Improving a minibinder against ScpB

The target is SMC-Scp complex subunit ScpB from an Acidobacteriota bacterium.

Target sequence: MVREAMMPFLEAALLTSRGPVTISGLIETLGEDAVTTAEVQATLEQIRDRLDTPEHGIRLEQVAGGWRYVTLPELDDSLRTFHGLAAKQRLSQAALEVLSIVAHRQPVTLPEVNFVRGANSTGVIRTLLDRGLIRLAGRKKVVGKPFLYRTTKEFLVHFGLDRIEELPEPEKTLEDENPEAD

Starting binder: DPLRLRIENFAESFPDFVEDLAEIDLDSPEGRAEAAQFVEDFGGYAQIFLNRVRRELARQAAQ

Predicted structure:
């Protein structure tokens, strides 16, 4: 594939991909002898800049080390209605608290999370593991050698972050529109 | 790709697991007991991963 077809290919690859697309993955298809990382980056930025006007309902974002199309947030309710979807699945207030602690203090142990919250977080940690938002990151070298937890790449995708450093400082920003089922 | 992300998520845990296991002194009874407990605990985590992968495979099959 030659350079003249790079823009159309990038747009099509972004449209048809299920998740963020890496520049290295794009180069593998385009040919390492045909394009450079800088050229692909510049073209992605051109696509992003072209879409960044009020006339477009989509944007291009860099997230979790890759690039993806997203829809404007203000269209979310209309798009859900169009597709007949239920409300977004949401984390409980307790889960958001624990997740925020892990995200800002990682690597962190369950006892350390419990200390910060003043509450038992065992079940919430299990839920976050089951959702893939956190992972094991070894054991802390103290008595008992408890597991350490970190956020995941899936966490970055879920919250629309490119890097963990983009996470806002800890504020008590919680969804509480629905009661927690348990 | 949700399946790819789940696999990568789990794969990121393996280097730490390998390093922690390699540091255990298997020549002592205390070390062997530690290793047994560590394997059981990581096994529980691995089961969570397998369930997540299984669910995603089922979801994609239903598309």
């Amino acid at each position: 594939m030659v350079r003249e077809a790079m823009m159309p290919f990038l747009e099509a690859a972004l449209l048809t991909s299920r998740g963020p697309v890496t520049i290295s993955g794009l180069i593998e298809t385009l040919g390492e002898d045909a394009v450079t990382t800088a050229e692909v980056q510049a073209t992605l930025e051109q696509i992003r800049d072209r879409l960044d006007t009020p006339e477009h309902g989509i944007r291009l974002e860099q997230v979790a080390g890759g690039w993806r199309y997203v829809t404007l947030p203000e269209l979310d309710d209309s798009l859900r209605t169009f597709h007949g979807l239920a409300a977004k699945q949401r984390l409980s207030q307790a889960a958001l608290e624990v997740l925020s602690i892990v995200a800002h203090r990682q690597p962190v142990t369950l006892p350390e999370v419990n200390f910060v919250r003043g509450a038992n977080s065992t079940g919430v940690i299990r839920t976050l593991l089951d959702r893939g938002l956190i992972r094991l990151a070894g054991r802390k070298k103290v008595v008992g050698k408890p597991f350490l937890y970190r956020t995941t790449k899936e966490f970055l995708v879920h919250f629309g972050l490119d890097r963990i450093e983009e996470l806002p400082e800890p504020e008590k920003t919680l969804e509480d529109e629905n009661p927690e089922a348990d | 790709d949700p399946l790819r992300l789940r696999i990568e998520n789990f794969a990121e845990s393996f280097p730490d697991f390998v390093e922690d296991l390699a540091e255990i002194d298997l020549d002592s009874p205390e070390g062997r007991a530690e290793a047994a407990q560590f394997v059981e605990d990581f096994g529980g985590y691995a089961q969570i991963f397998l369930n997540r992968v299984r669910r995603e495979l089922a979801r994609q099959a239903a598309q």

All structures and binding outcomes here are computed predictions, not measurements.

Trial 1. Binder residue E40, in the second helix, has no steady contact with the target. Does E40R give stronger binding than the starting design?

Prediction: No, binding weakens, and the mutation is dropped. The variant has no reliable placement on the target, and contacts do not explain why. Added positive charge may be unwelcome against a target surface rich in arginine and lysine.

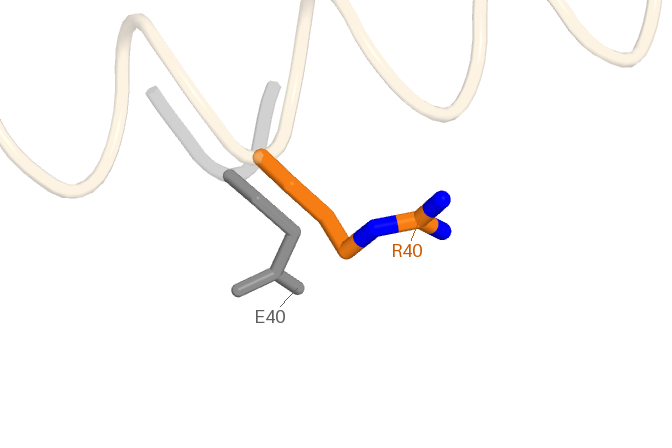
E40R, with the old side chain gray and the new one orange; target residues, blue in these close-ups, are too distant to be drawn here. Each close-up shows one of several predicted models, with close polar atoms joined by dashes; the discussion ignores those that don't recur across predictions.

Trial 2. D16, in the binder's first helix, rests against target A137 and G138. Which binds more tightly, the D16H variant or the starting design?

Prediction: The starting design, by a wide margin. The variant finds no dependable binding position. A histidine ring may be too bulky to lie so close to the target strand, and the mutation also removes a negative charge.

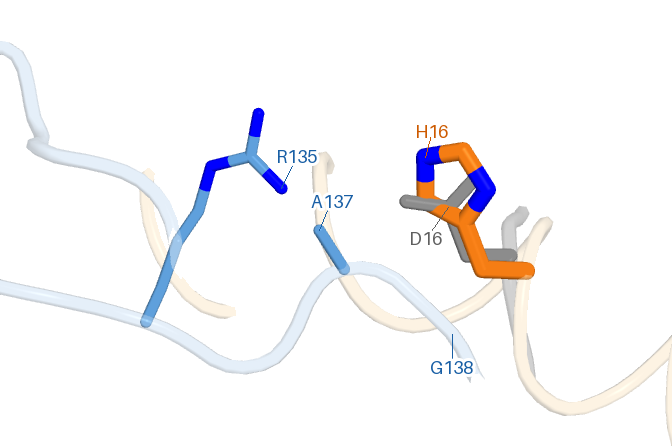
D16H with target R135, A137 and G138.

Trial 3. G44, in the binder's second helix, makes no steady target contact. Would passing over G44E mean missing a better binder?

Prediction: Yes, it binds better and becomes the best design so far. E44 makes no steady contact either, so the benefit is probably indirect. Glutamate favors a helix more than glycine does, and its charge may complement the basic target surface.

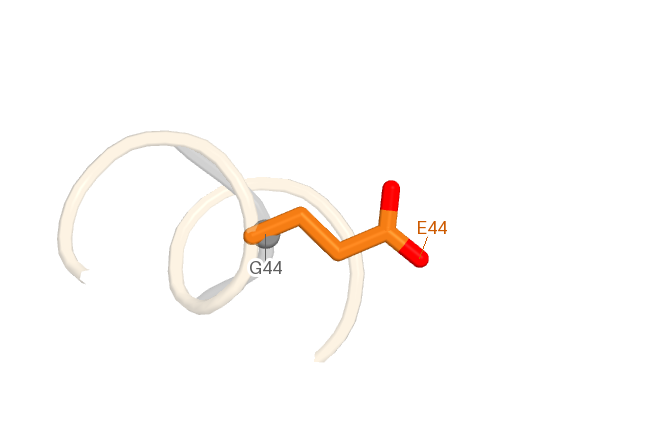
G44E, with no target residue near enough to draw.

Trial 4. Binder D20 hydrogen-bonds to the backbone of target R139 and forms a salt bridge with K141. E34, in the binder's second helix, forms salt bridges with target R139 and K145. Relative to the best design so far, is D20F+E34D a tighter or a looser binder?

Prediction: Much looser. No convincing complex emerges. Phenylalanine cannot supply the polar interactions of D20, and the shorter aspartate at 34 may not reach its partners. Either mutation could be responsible.

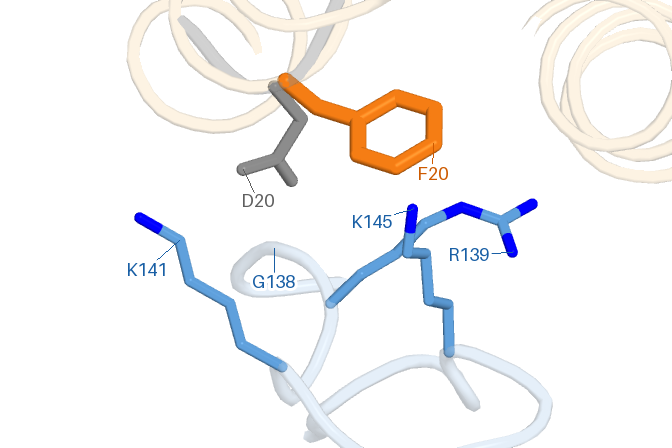
D20F with target G138, R139, K141 and K145.

Trial 5. Binder E34 pairs with target R139 and K145, and F38, one turn along, lies against target R139 and F147. Does E34Y+F38R improve or worsen binding?

Prediction: It worsens it greatly, leaving the binder's position uncertain. The pair removes an acid and adds a base beside positively charged target residues, which plausibly trades attraction for repulsion. The two effects cannot be separated.

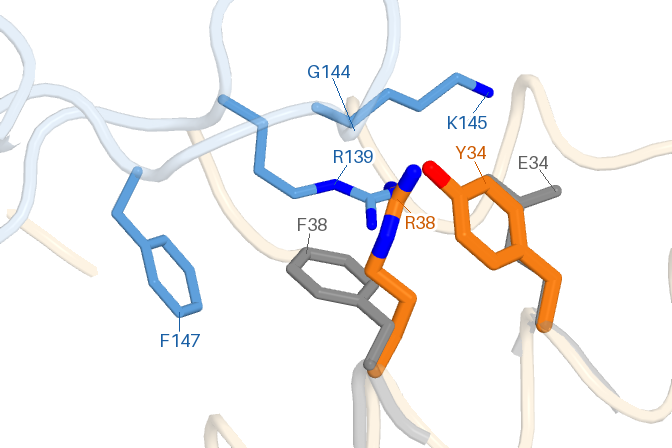
E34Y+F38R, laid onto the earlier design's pose, with target R139, G144, K145 and F147.

Trial 6. S13, in the binder's first helix, hydrogen-bonds to the backbone of target L136. In which direction does S13T shift affinity?

Prediction: Downward, so serine stays. T13 keeps the hydrogen bond and also presses against L136. Elsewhere, binder R52 takes over from R6 in bonding to the backbone of target D130 and R131, and binder Y45 loses contact with target R135. The extra methyl group may nudge a close fit out of place.

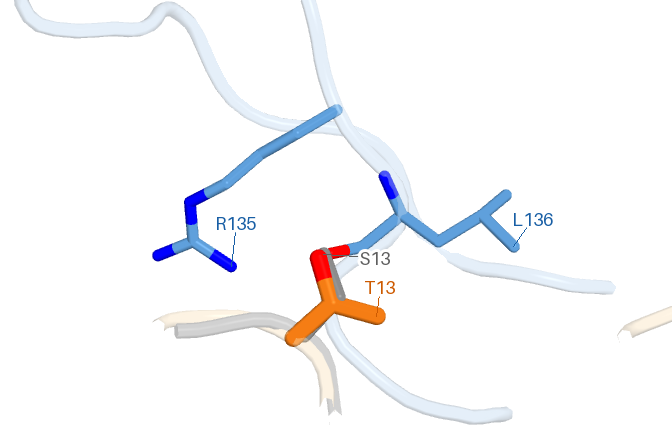
S13T with target R135 and L136.

Trial 7. Binder S13 still has its hydrogen bond to the target L136 backbone. Does S13A bring stronger binding than the best design so far?

Prediction: No, binding weakens. Alanine has no hydroxyl for that bond and only grazes target R135 and L136. Together with S13T, this suggests that the position needs both the hydroxyl and the small size of serine.

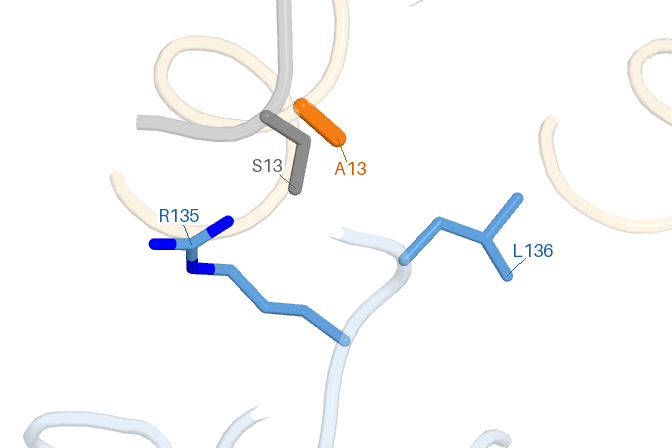
S13A with target R135 and L136.

Trial 8. Binder E34 forms salt bridges with target R139 and K145, while Y45, in the same helix, sits against target L129, R135 and L136. Which binds more tightly, E34Q+Y45F or the best design so far?

Prediction: The best design so far, by a long way. The variant cannot be placed with confidence. Both mutations roughly preserve shape, which points to the lost charge at 34, the lost hydroxyl at 45, or both.

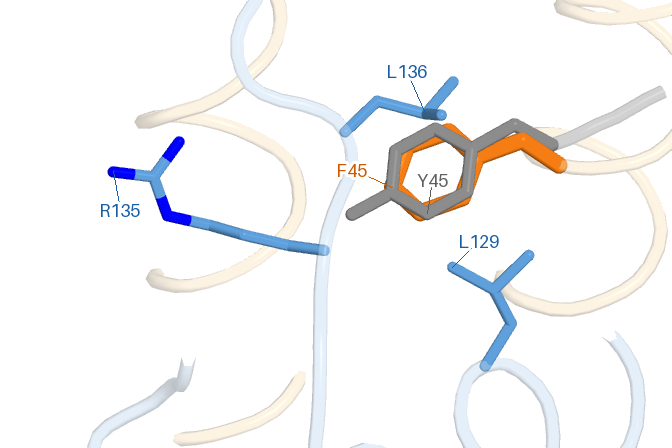
Y45F with target L129, R135 and L136.

Trial 9. Binder F38 lies against target R139 and F147. Is the F38L variant a tighter or a looser binder than the best design so far?

Prediction: Tighter, and F38L is carried forward alongside G44E. L38 touches the same two residues, and binder D20 gains contact with target G138. The smaller hydrophobic side chain may let the binder settle closer to the target.

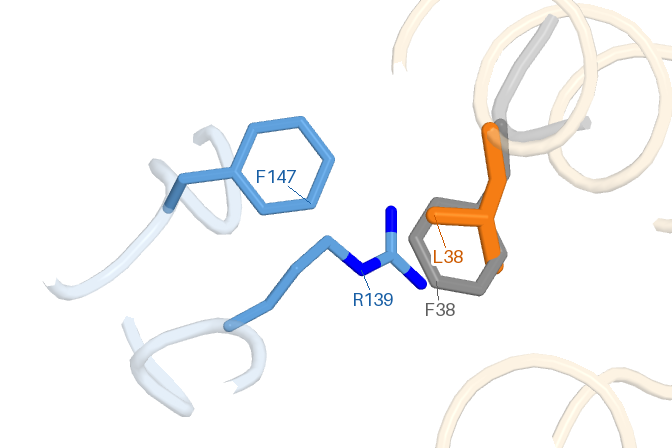
F38L with target R139 and F147.

Trial 10. I48, in the binder's second helix, contacts target L129 and D130. Would passing over I48E mean missing a better binder?

Prediction: No, binding declines. E48 gives up the contact with L129 and brings its negative charge close to D130. Binder R6 also loses packing against target E154, as does binder D20 against target G138. Repulsion and lost hydrophobic contact are the likely causes, so the placement of an added acid matters.

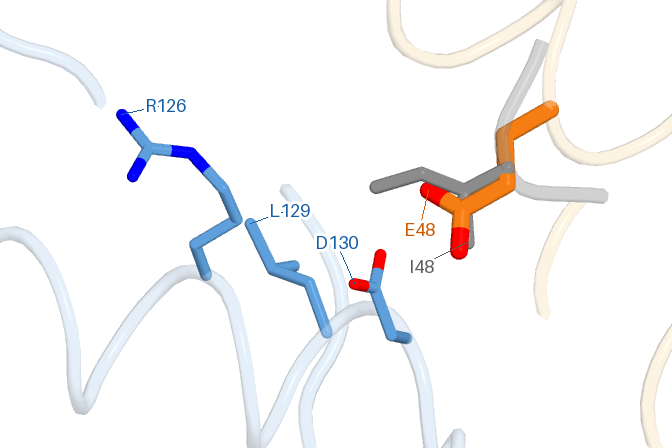
I48E with target R126, L129 and D130.

Trial 11. N9, in the binder's first helix, hydrogen-bonds to the backbone of target G132 and touches T152. Does N9H improve or worsen binding?

Prediction: It worsens it, and asparagine stays. H9 keeps both interactions and adds packing against G132, so the contacts do not explain the decline. The ring may fit this site less comfortably than a compact amide.

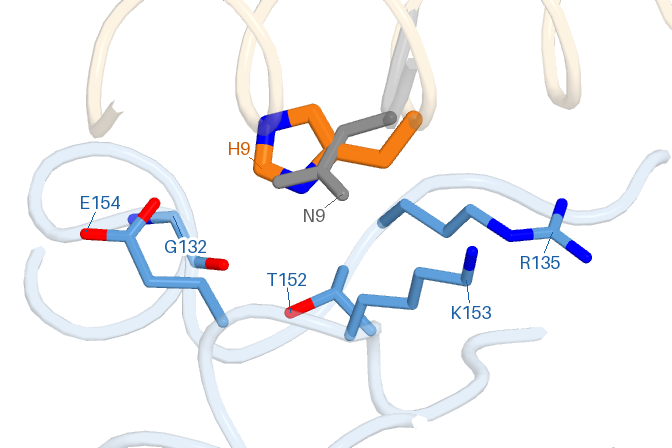
N9H with target G132, R135, T152, K153 and E154.

Trial 12. Binder N9 bonds to the backbone of target G132 and touches T152, and binder S13 bonds to the backbone of target L136. In which direction does N9E+S13T shift affinity?

Prediction: Sharply downward. E9 lies against target R135 and T152, and T13 against L136, but both backbone hydrogen bonds are gone, as are those from binder R6 to target D130 and R131. New interactions, including a bond from binder Y45 to the target L136 backbone, apparently do not compensate. S13T alone cost less in an earlier background, so N9E probably adds to the loss, perhaps because glutamate cannot donate a hydrogen bond.

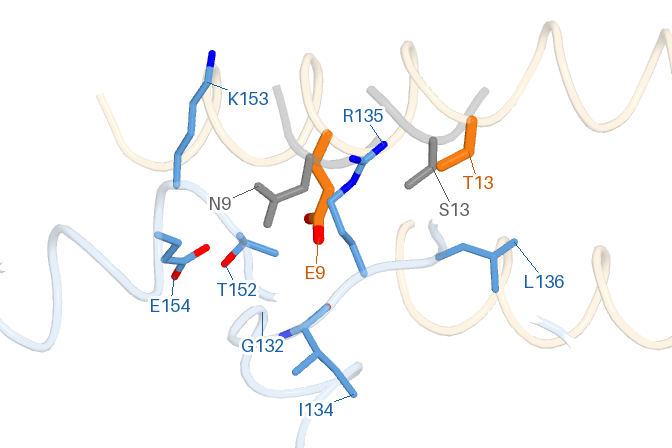
N9E+S13T with target G132, I134, R135, L136, T152, K153 and E154.

Trial 13. E23, in the binder's first helix, forms a salt bridge with target K141, and binder E34 does so with target R139 and K145. Does E23W+E34Q bring stronger binding than the best design so far?

Prediction: No, binding weakens greatly. W23 has no steady contact, and Q34 only brushes R139 and K145. Losing the salt bridges to this basic loop is the likely cause. Every variant that changes E34 fares much worse, though each carries a second mutation that may share the blame.

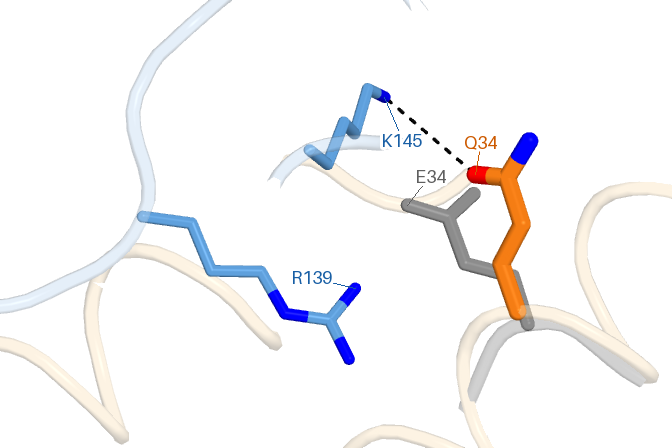
E34Q with target R139 and K145.

Trial 14. Binder Y45 sits against target L129, R135 and L136. Which binds more tightly, the Y45K variant or the best design so far?

Prediction: The best design so far, by a large margin. The variant has no trustworthy binding position. Lysine probably cannot replace a broad ring against two leucines, and it would bring positive charge near R135.

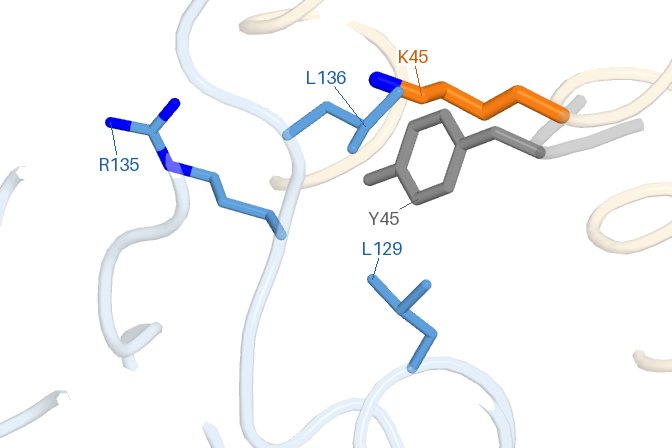
Y45K, laid onto the earlier design's pose, with target L129, R135 and L136.

Trial 15. In the binder's first helix, R4 has no steady target contact. R6 hydrogen-bonds to the backbone of target D130 and R131, touches G132 and E154, and forms a salt bridge with E154. Does R4E+R6I improve or worsen binding?

Prediction: It improves it, and both mutations join the best design so far. E4 makes no steady contact, and I6 only skims target E154. However, binder N9 gains a hydrogen bond to E154, while binder R52 gains a salt bridge with E154 and a bond to the target D130 backbone. R52 seems to inherit part of the role of R6, and the lower net charge may also help. Neither mutation can be credited alone.

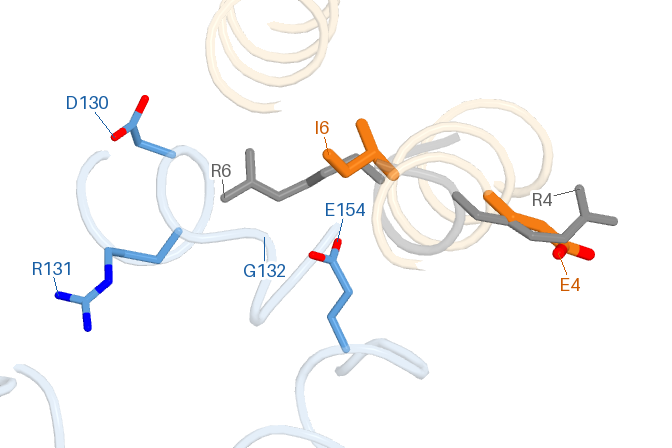
R4E+R6I with target D130, R131, G132 and E154.

Trial 16. P2, at the start of the binder's first helix, touches target R18. In which direction does P2A shift affinity?

Prediction: Neither; affinity is about the same, and proline stays. A2 has no steady target contact, which suggests that the contact with R18 contributes little.

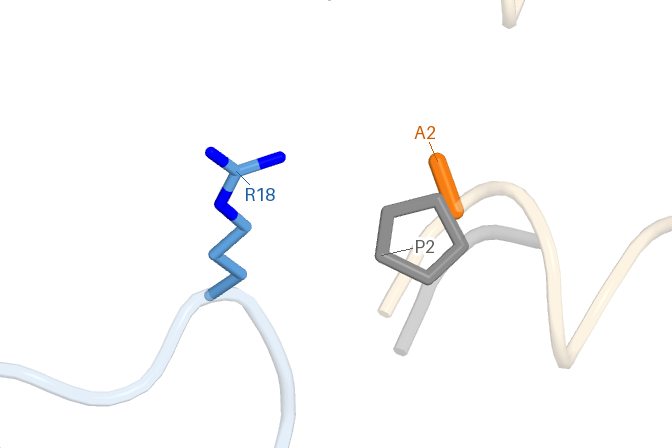
P2A with target R18.

The best design overall carries R4E+R6I+F38L+G44E. It is predicted to bind far better than the starting design, with a confidently modelled interface.

Final binder: DPLELIIENFAESFPDFVEDLAEIDLDSPEGRAEAAQLVEDFGEYAQIFLNRVRRELARQAAQ

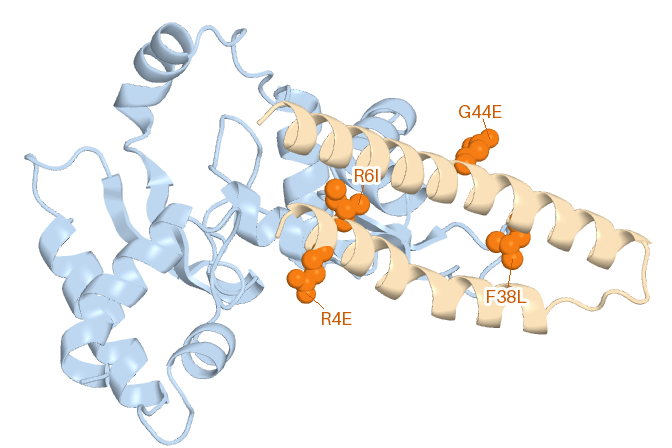
The final complex, with the target pale blue, the binder pale orange and the side chains that differ from the start as orange spheres.

The predictions favor a binder whose first helix follows the target from G132 to R139 with compact polar side chains. Asparagine at 9 and serine at 13 bond to the target backbone, and aspartate at 16 lies against A137 and G138. Larger replacements fare worse at all three positions, as does removing the hydroxyl at 13. Acids at binder positions 20, 23 and 34 face the target's basic loop of R139, K141 and K145 and appear worth keeping, although the evidence comes only from paired mutations.

On the second helix, the predictions favor leucine over phenylalanine at 38, against target R139 and F147, along with tyrosine at 45 and a hydrophobic residue at 48, both against target L129. Binder R52 serves target D130 and E154 in the final model, while R6 can be given up, at least together with R4E. Away from the contacts, glutamate is preferred to glycine at 44 and to arginine at 40. The changes to avoid are added positive charge near the target's basic residues, an acid beside D130, and extra bulk where the binder meets the target backbone.